The starting design was a nanobody against a DUF2383 domain-containing protein from Xanthocytophaga.

Target sequence: MDNLRKYHTSLNRLLLAQMYRTEAYKKASEGTIDIKLKRLFKDNARIGKKFIEDISLMINPLMIAETEDTDLPTHYQRTWEALPDILFGESKNTVLDQYLAGENLSFQLYTEVLNSETEFPELVRDVLLSQKEIIRYTIEEMKEMKVSKLNLFFRKFTQLRRFFIQRRIQFQ

Starting nanobody: EVQLVESGGGLVQTGDSLRLSCAASGSNISKYTMAWFRQAPGKQRELVARVLPMGFTLYADFAKVRFTISRDTAKQTVYLQMSSLRPEDTAVYYCAVGGFNKEYWGQGTQVTVSS

All structures were predicted, and every binding verdict was computed from their interfaces, not measured. Numbering is sequential along each chain rather than by an antibody scheme; residues are the nanobody's unless assigned to the target.

In CDR2, Leu52, Pro53, Met54 and Phe56 gathered around Met19 on a target helix, while Arg50 hydrogen-bonded to the backbone of target Ser56 and lay against target Pro61. Phe37, Ala96, Glu103 and Trp105 surrounded Leu62 in a target loop. Backbone hydrogen bonds joined Gly99 to that leucine and Lys31 to target Glu66.

## Candidate 1

Leucine in place of Thr33, with phenylalanine in place of Arg50, ranked far lower than the start. No reliable pose emerged. Thr33 had only grazed target Pro61 and Ile64. Crowding there or the loss of Arg50's hydrogen bond could have been responsible.

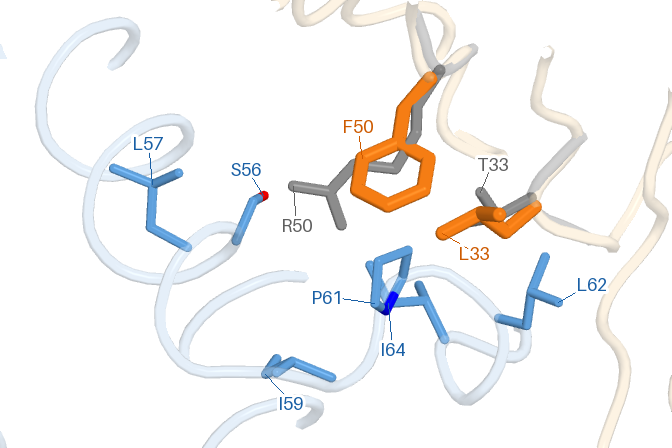
Leu33 and Phe50 overlaid on the earlier pose near target Ser56, Pro61 and Ile64, with old side chains gray, new ones orange and target residues blue. These views use one predicted model apiece and draw its polar contacts as dashes; some don't hold up in repeat predictions, and the text doesn't count them.

## Candidate 2

Isoleucine in place of Arg50 and tyrosine in place of Phe100 made the nanobody far less likely to bind, by the model. Its placement became uncertain. Phe100 had contacted target His8, Met63 and Asp69. Arg50 was again missing, which cast suspicion on its loss without isolating it.

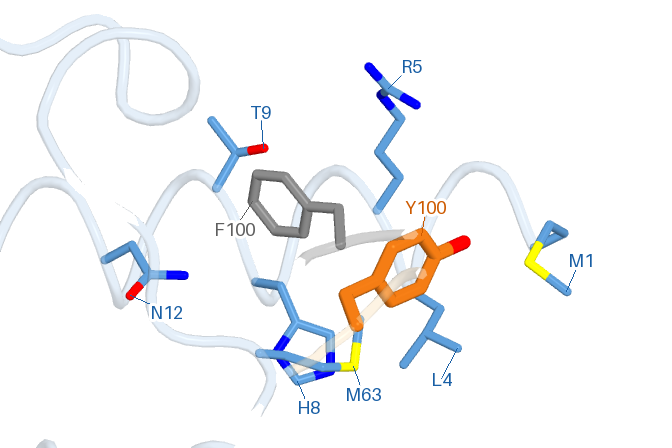
Tyr100 overlaid on the earlier pose near target His8 and Met63.

## Candidate 3

Leucine in place of Phe100 was predicted to be beneficial, and this became the current lead. Leucine rested on target Ala65, giving up the ring's contacts. Elsewhere, Lys31 gained a salt bridge to target Glu68, and Tyr32 settled against target Glu66. The smaller side chain may have let CDR1 seat more closely.

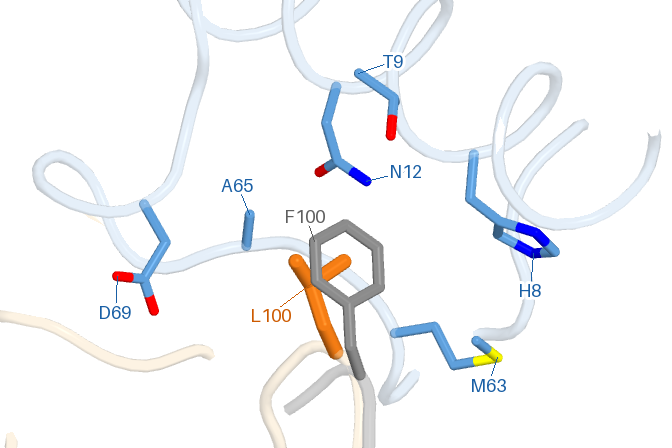
Leucine in place of Phe100, near target His8, Met63 and Ala65.

## Candidate 4

With aspartate in place of Phe56, the design was expected to be a much weaker binder than the current lead. It had no dependable pose. The ring had covered target Met19, Thr22 and Ile52, a largely nonpolar patch probably unsuited to a short, charged side chain.

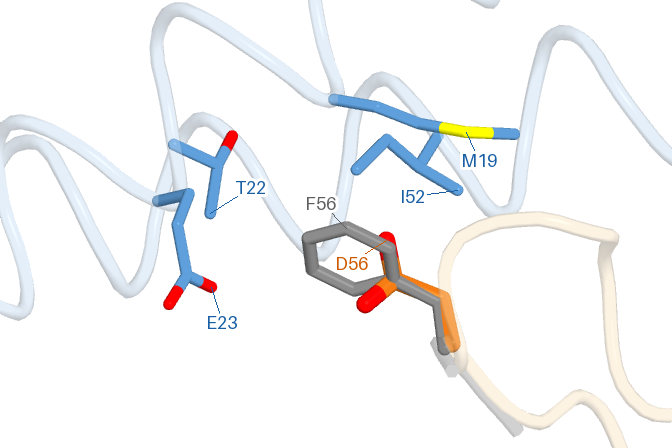
Asp56 overlaid on the earlier pose near target Met19, Thr22 and Ile52.

## Candidate 5

Asparagine in place of Gly99 was predicted to be neutral and was not kept. The hydrogen bond to target Leu62 survived, since it used only the backbone. New contacts, including Thr33 with target Ile64 and Phe37 with target Pro61, may have offset losses that included Lys31's salt bridge.

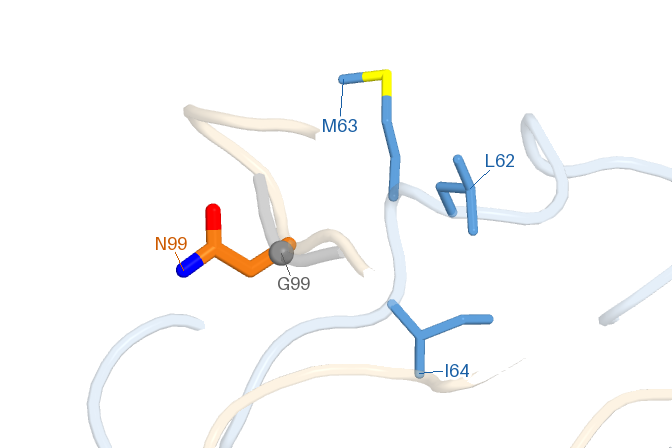
Asparagine in place of Gly99, beside target Leu62, Met63 and Ile64.

## Candidate 6

Serine in place of Gly98 ranked far lower. The nanobody could not be placed with confidence, although glycine had merely brushed target Leu62 and Ile64. Those contacts did not explain the drop; CDR3 may have needed glycine's small size or backbone freedom.

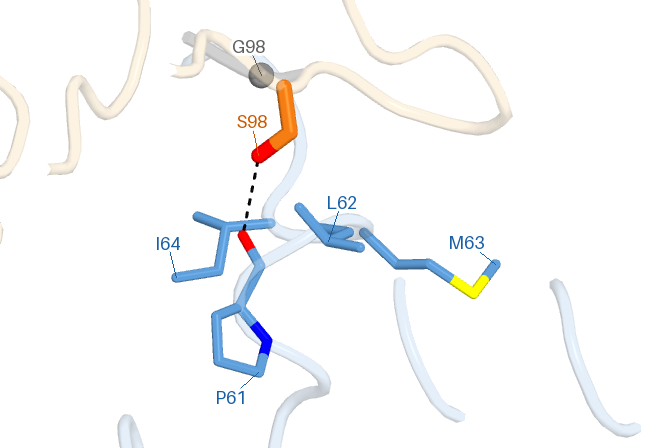
Serine in place of Gly98, near target Leu62 and Ile64.

## Candidate 7

Phenylalanine in place of Arg50, this time alone, was predicted to be strongly deleterious. No convincing complex formed. In the current lead, arginine lay against target Pro61. Its flexible chain and polar tip probably suited the nearby target backbone better than a hydrophobic group, consistent with both earlier replacements.

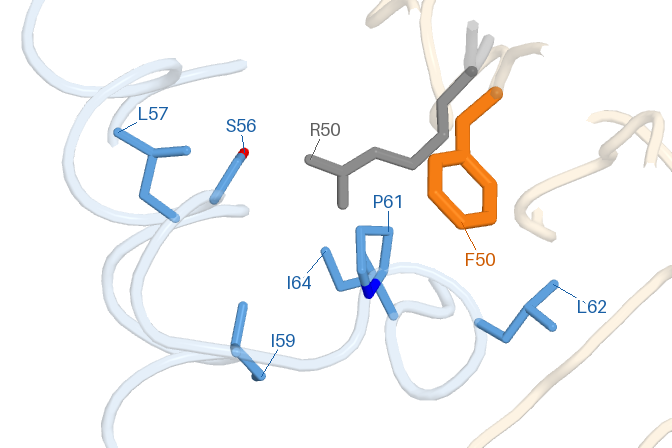
Phenylalanine in place of Arg50, near target Ser56 and Pro61.

## Candidate 8

Serine in place of Leu58, with phenylalanine in place of Leu100, left the design far less likely to bind, by the model. The pose was unresolved. Leu58 had touched target Glu53, and Leu100 target Ala65. Because the start had docked with Phe100, shortening Leu58 was a plausible contributor.

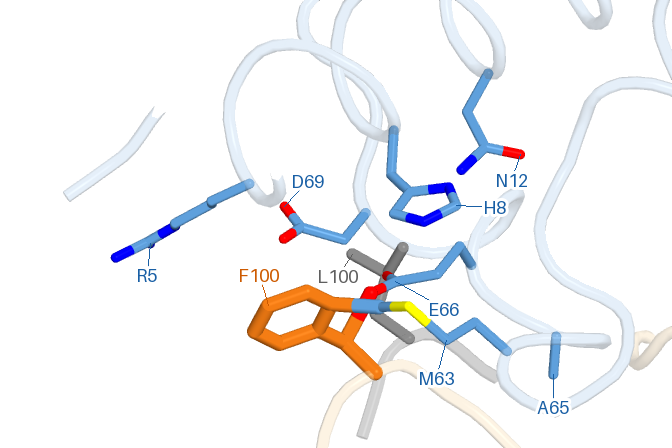
Phenylalanine in place of Leu100, near target Met63 and Ala65.

## Candidate 9

Leucine in place of Gly98 and arginine in place of Leu100 were expected to give a much weaker binder. Arg100 reached target Asp69 instead of Ala65, while Leu98 hardly met target Ile64. Target Leu62 lost its contacts with Ala96 and Glu103 and its bond to Gly99, suggesting that CDR3 had been displaced.

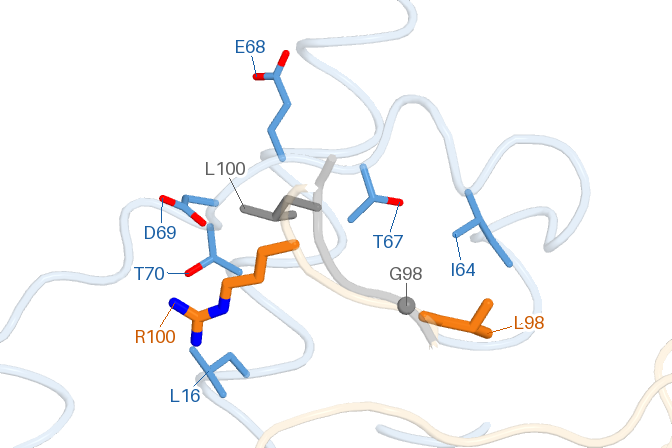
Leu98 and Arg100 near target Ile64 and Asp69, with the old binder overlaid on the new pose.

## Candidate 10

The pairing of isoleucine in place of Tyr32 and serine in place of Gly99 ranked lower. Isoleucine still touched target Glu66 but lacked tyrosine's hydrogen bond to it, whereas serine kept the backbone bond to target Leu62. The missing tyrosine hydroxyl seemed the likelier cause, though neither mutation was tested alone.

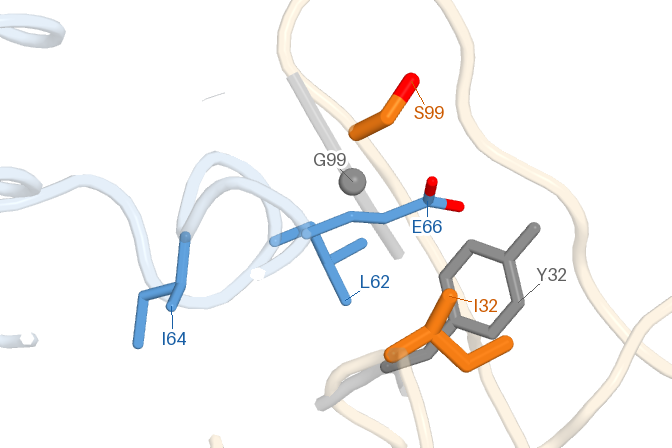
Ile32 and Ser99 with target Leu62, Ile64 and Glu66.

## Candidate 11

Valine in place of Thr33, with asparagine in place of Gly99, ranked far higher, and both joined Leu100 in the current lead. Where threonine had skimmed the target loop, valine nestled against its Leu62 and Ile64. Asn99 kept the backbone bond and added a hydrogen bond to target Glu66, and Leu52 reached target Ile64.

Since asparagine alone had been neutral, the gain appeared to need valine, by itself or in cooperation with Asn99. Exchanging a hydroxyl for a methyl plausibly matched this nonpolar surface without adding bulk.

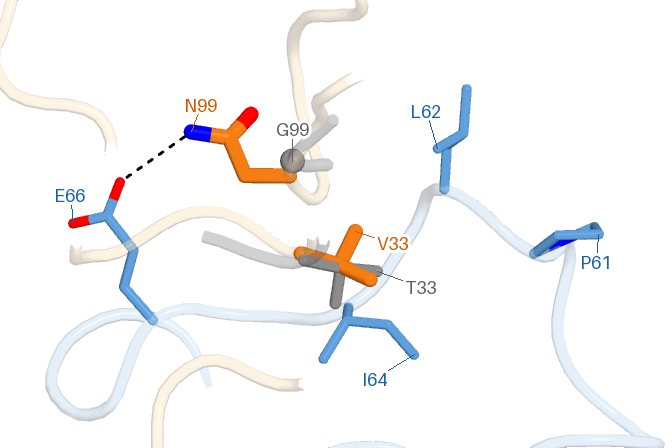
Val33 and Asn99 with target Leu62, Ile64 and Glu66.

## Candidate 12

Proline in place of Asn99 plus phenylalanine in place of Leu100 was predicted to be strongly deleterious. Proline has no backbone amide hydrogen to donate, and the bonds to target Leu62 and Glu66 vanished. Residue 100 moved from target Met63 and Ala65 to Glu66, and Phe37 left the target loop. Either mutation could have contributed.

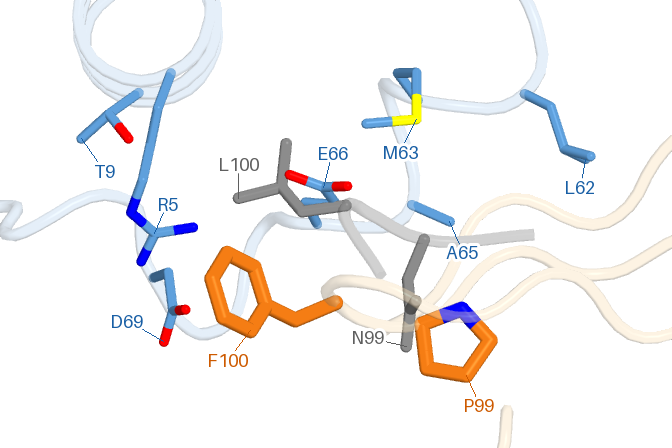
Pro99 and Phe100 near target Leu62, Ala65 and Glu66.

## Candidate 13

With leucine in place of Phe56 and phenylalanine in place of Thr57, binding was far less likely, by the model. Leucine retained target Met19 but lost target Thr22, Lys49 and Ile52. Residue 57's backbone hydrogen bond to target Lys49 disappeared, as did Leu58's contact with target Glu53. This edge of CDR2 seemed to have lifted away.

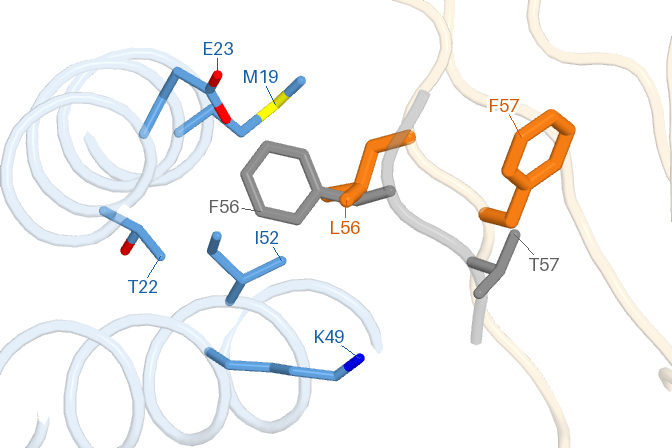
Leu56 and Phe57 near target Met19, Lys49 and Ile52.

## Candidate 14

A design with aspartate in place of Tyr32 and threonine in place of Ala96 was expected to be a far weaker binder. It yielded no trustworthy pose. Tyr32 had lightly touched target Glu66, which aspartate might repel, while branched threonine might crowd target Leu62 where alanine had fitted.

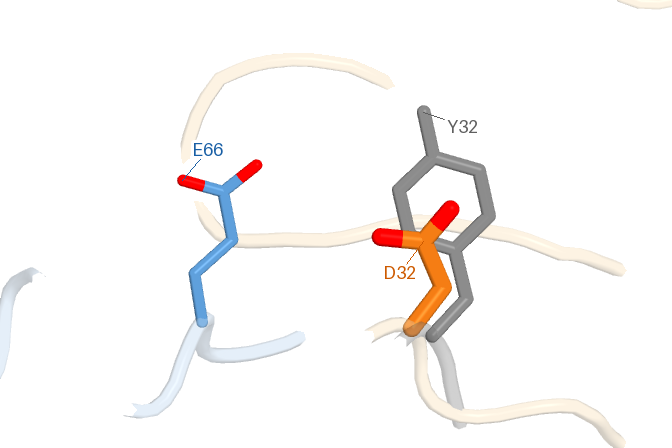
Aspartate in place of Tyr32, beside target Glu66.

## Candidate 15

Phenylalanine in place of Leu52 and glutamate in place of Thr57 ranked higher, and both entered the current lead. The ring kept target Met19 and Ile64 and also reached target Leu15. Glu57 lost the backbone bond to target Lys49 and made only glancing contact with it. Broader hydrophobic coverage could explain the gain, but the mutations were not separated.

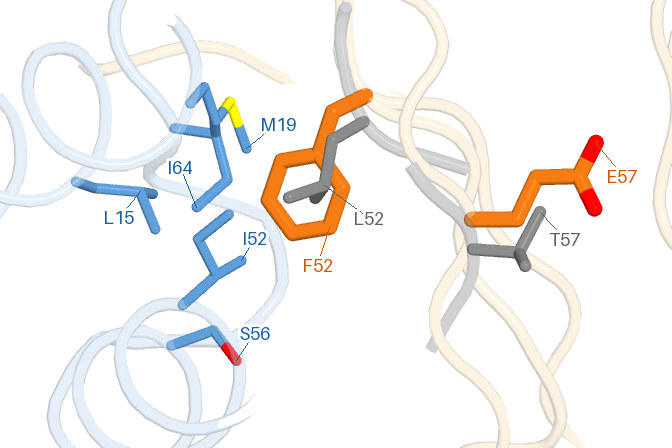
Phe52 and Glu57 with target Leu15, Met19 and Ile64.

## Candidate 16

Threonine in place of Phe52, with phenylalanine in place of Leu58, was predicted to be strongly deleterious. No pose was credible. Threonine was probably too small to span target Leu15, Met19 and Ile64, and a ring may have fitted poorly where Leu58 had met target Ile52 and Glu53.

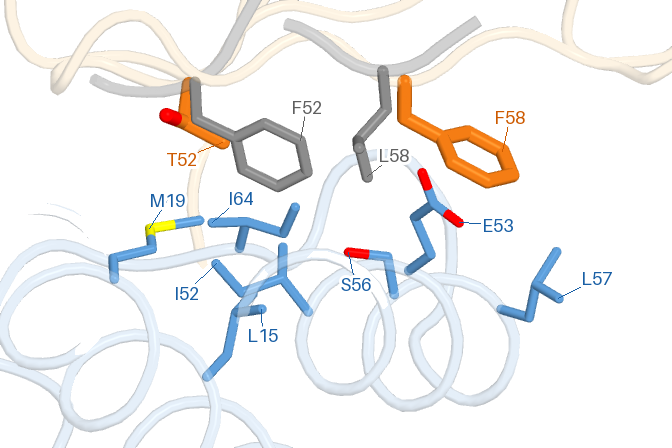
Thr52 and Phe58 near target Leu15, Met19, Ile52 and Glu53.

## The final design and the target's preferences

Candidate 15 was the best overall and ranked far higher than the start. It carried Val33, Phe52, Glu57, Asn99 and Leu100, and its interface was confidently predicted.

Final nanobody: EVQLVESGGGLVQTGDSLRLSCAASGSNISKYVMAWFRQAPGKQRELVARVFPMGFELYADFAKVRFTISRDTAKQTVYLQMSSLRPEDTAVYYCAVGNLNKEYWGQGTQVTVSS

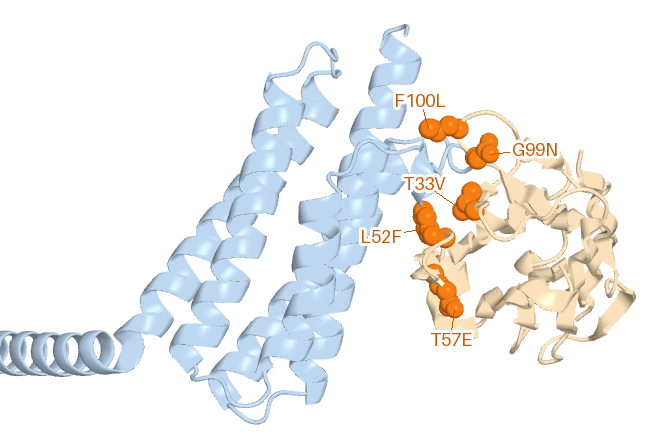
The final complex, with the target pale blue, the binder pale orange and side chains that differ from the start as orange spheres.

On the target's helices, the predictions favored broad hydrophobic cover: Phe52, Met54 and Phe56 around target Met19, with Leu58 beside target Ile52. On the target's loop, they favored enclosing its Leu62 with compact Val33 and Ala96 alongside Phe37, Glu103 and Trp105. They also favored arginine at 50, glycine at 98, a backbone hydrogen-bond donor at 99 and leucine over phenylalanine at 100. Asn99 and Lys31 supplied polar partners for target Glu66 and Glu68.

The clearest things to avoid, from single mutations, were aspartate at 56, phenylalanine at 50 and even a small serine at 98. Paired mutations argued less directly against proline at 99, smaller side chains at 52 or 56, and replacing Tyr32, Leu58 or Ala96.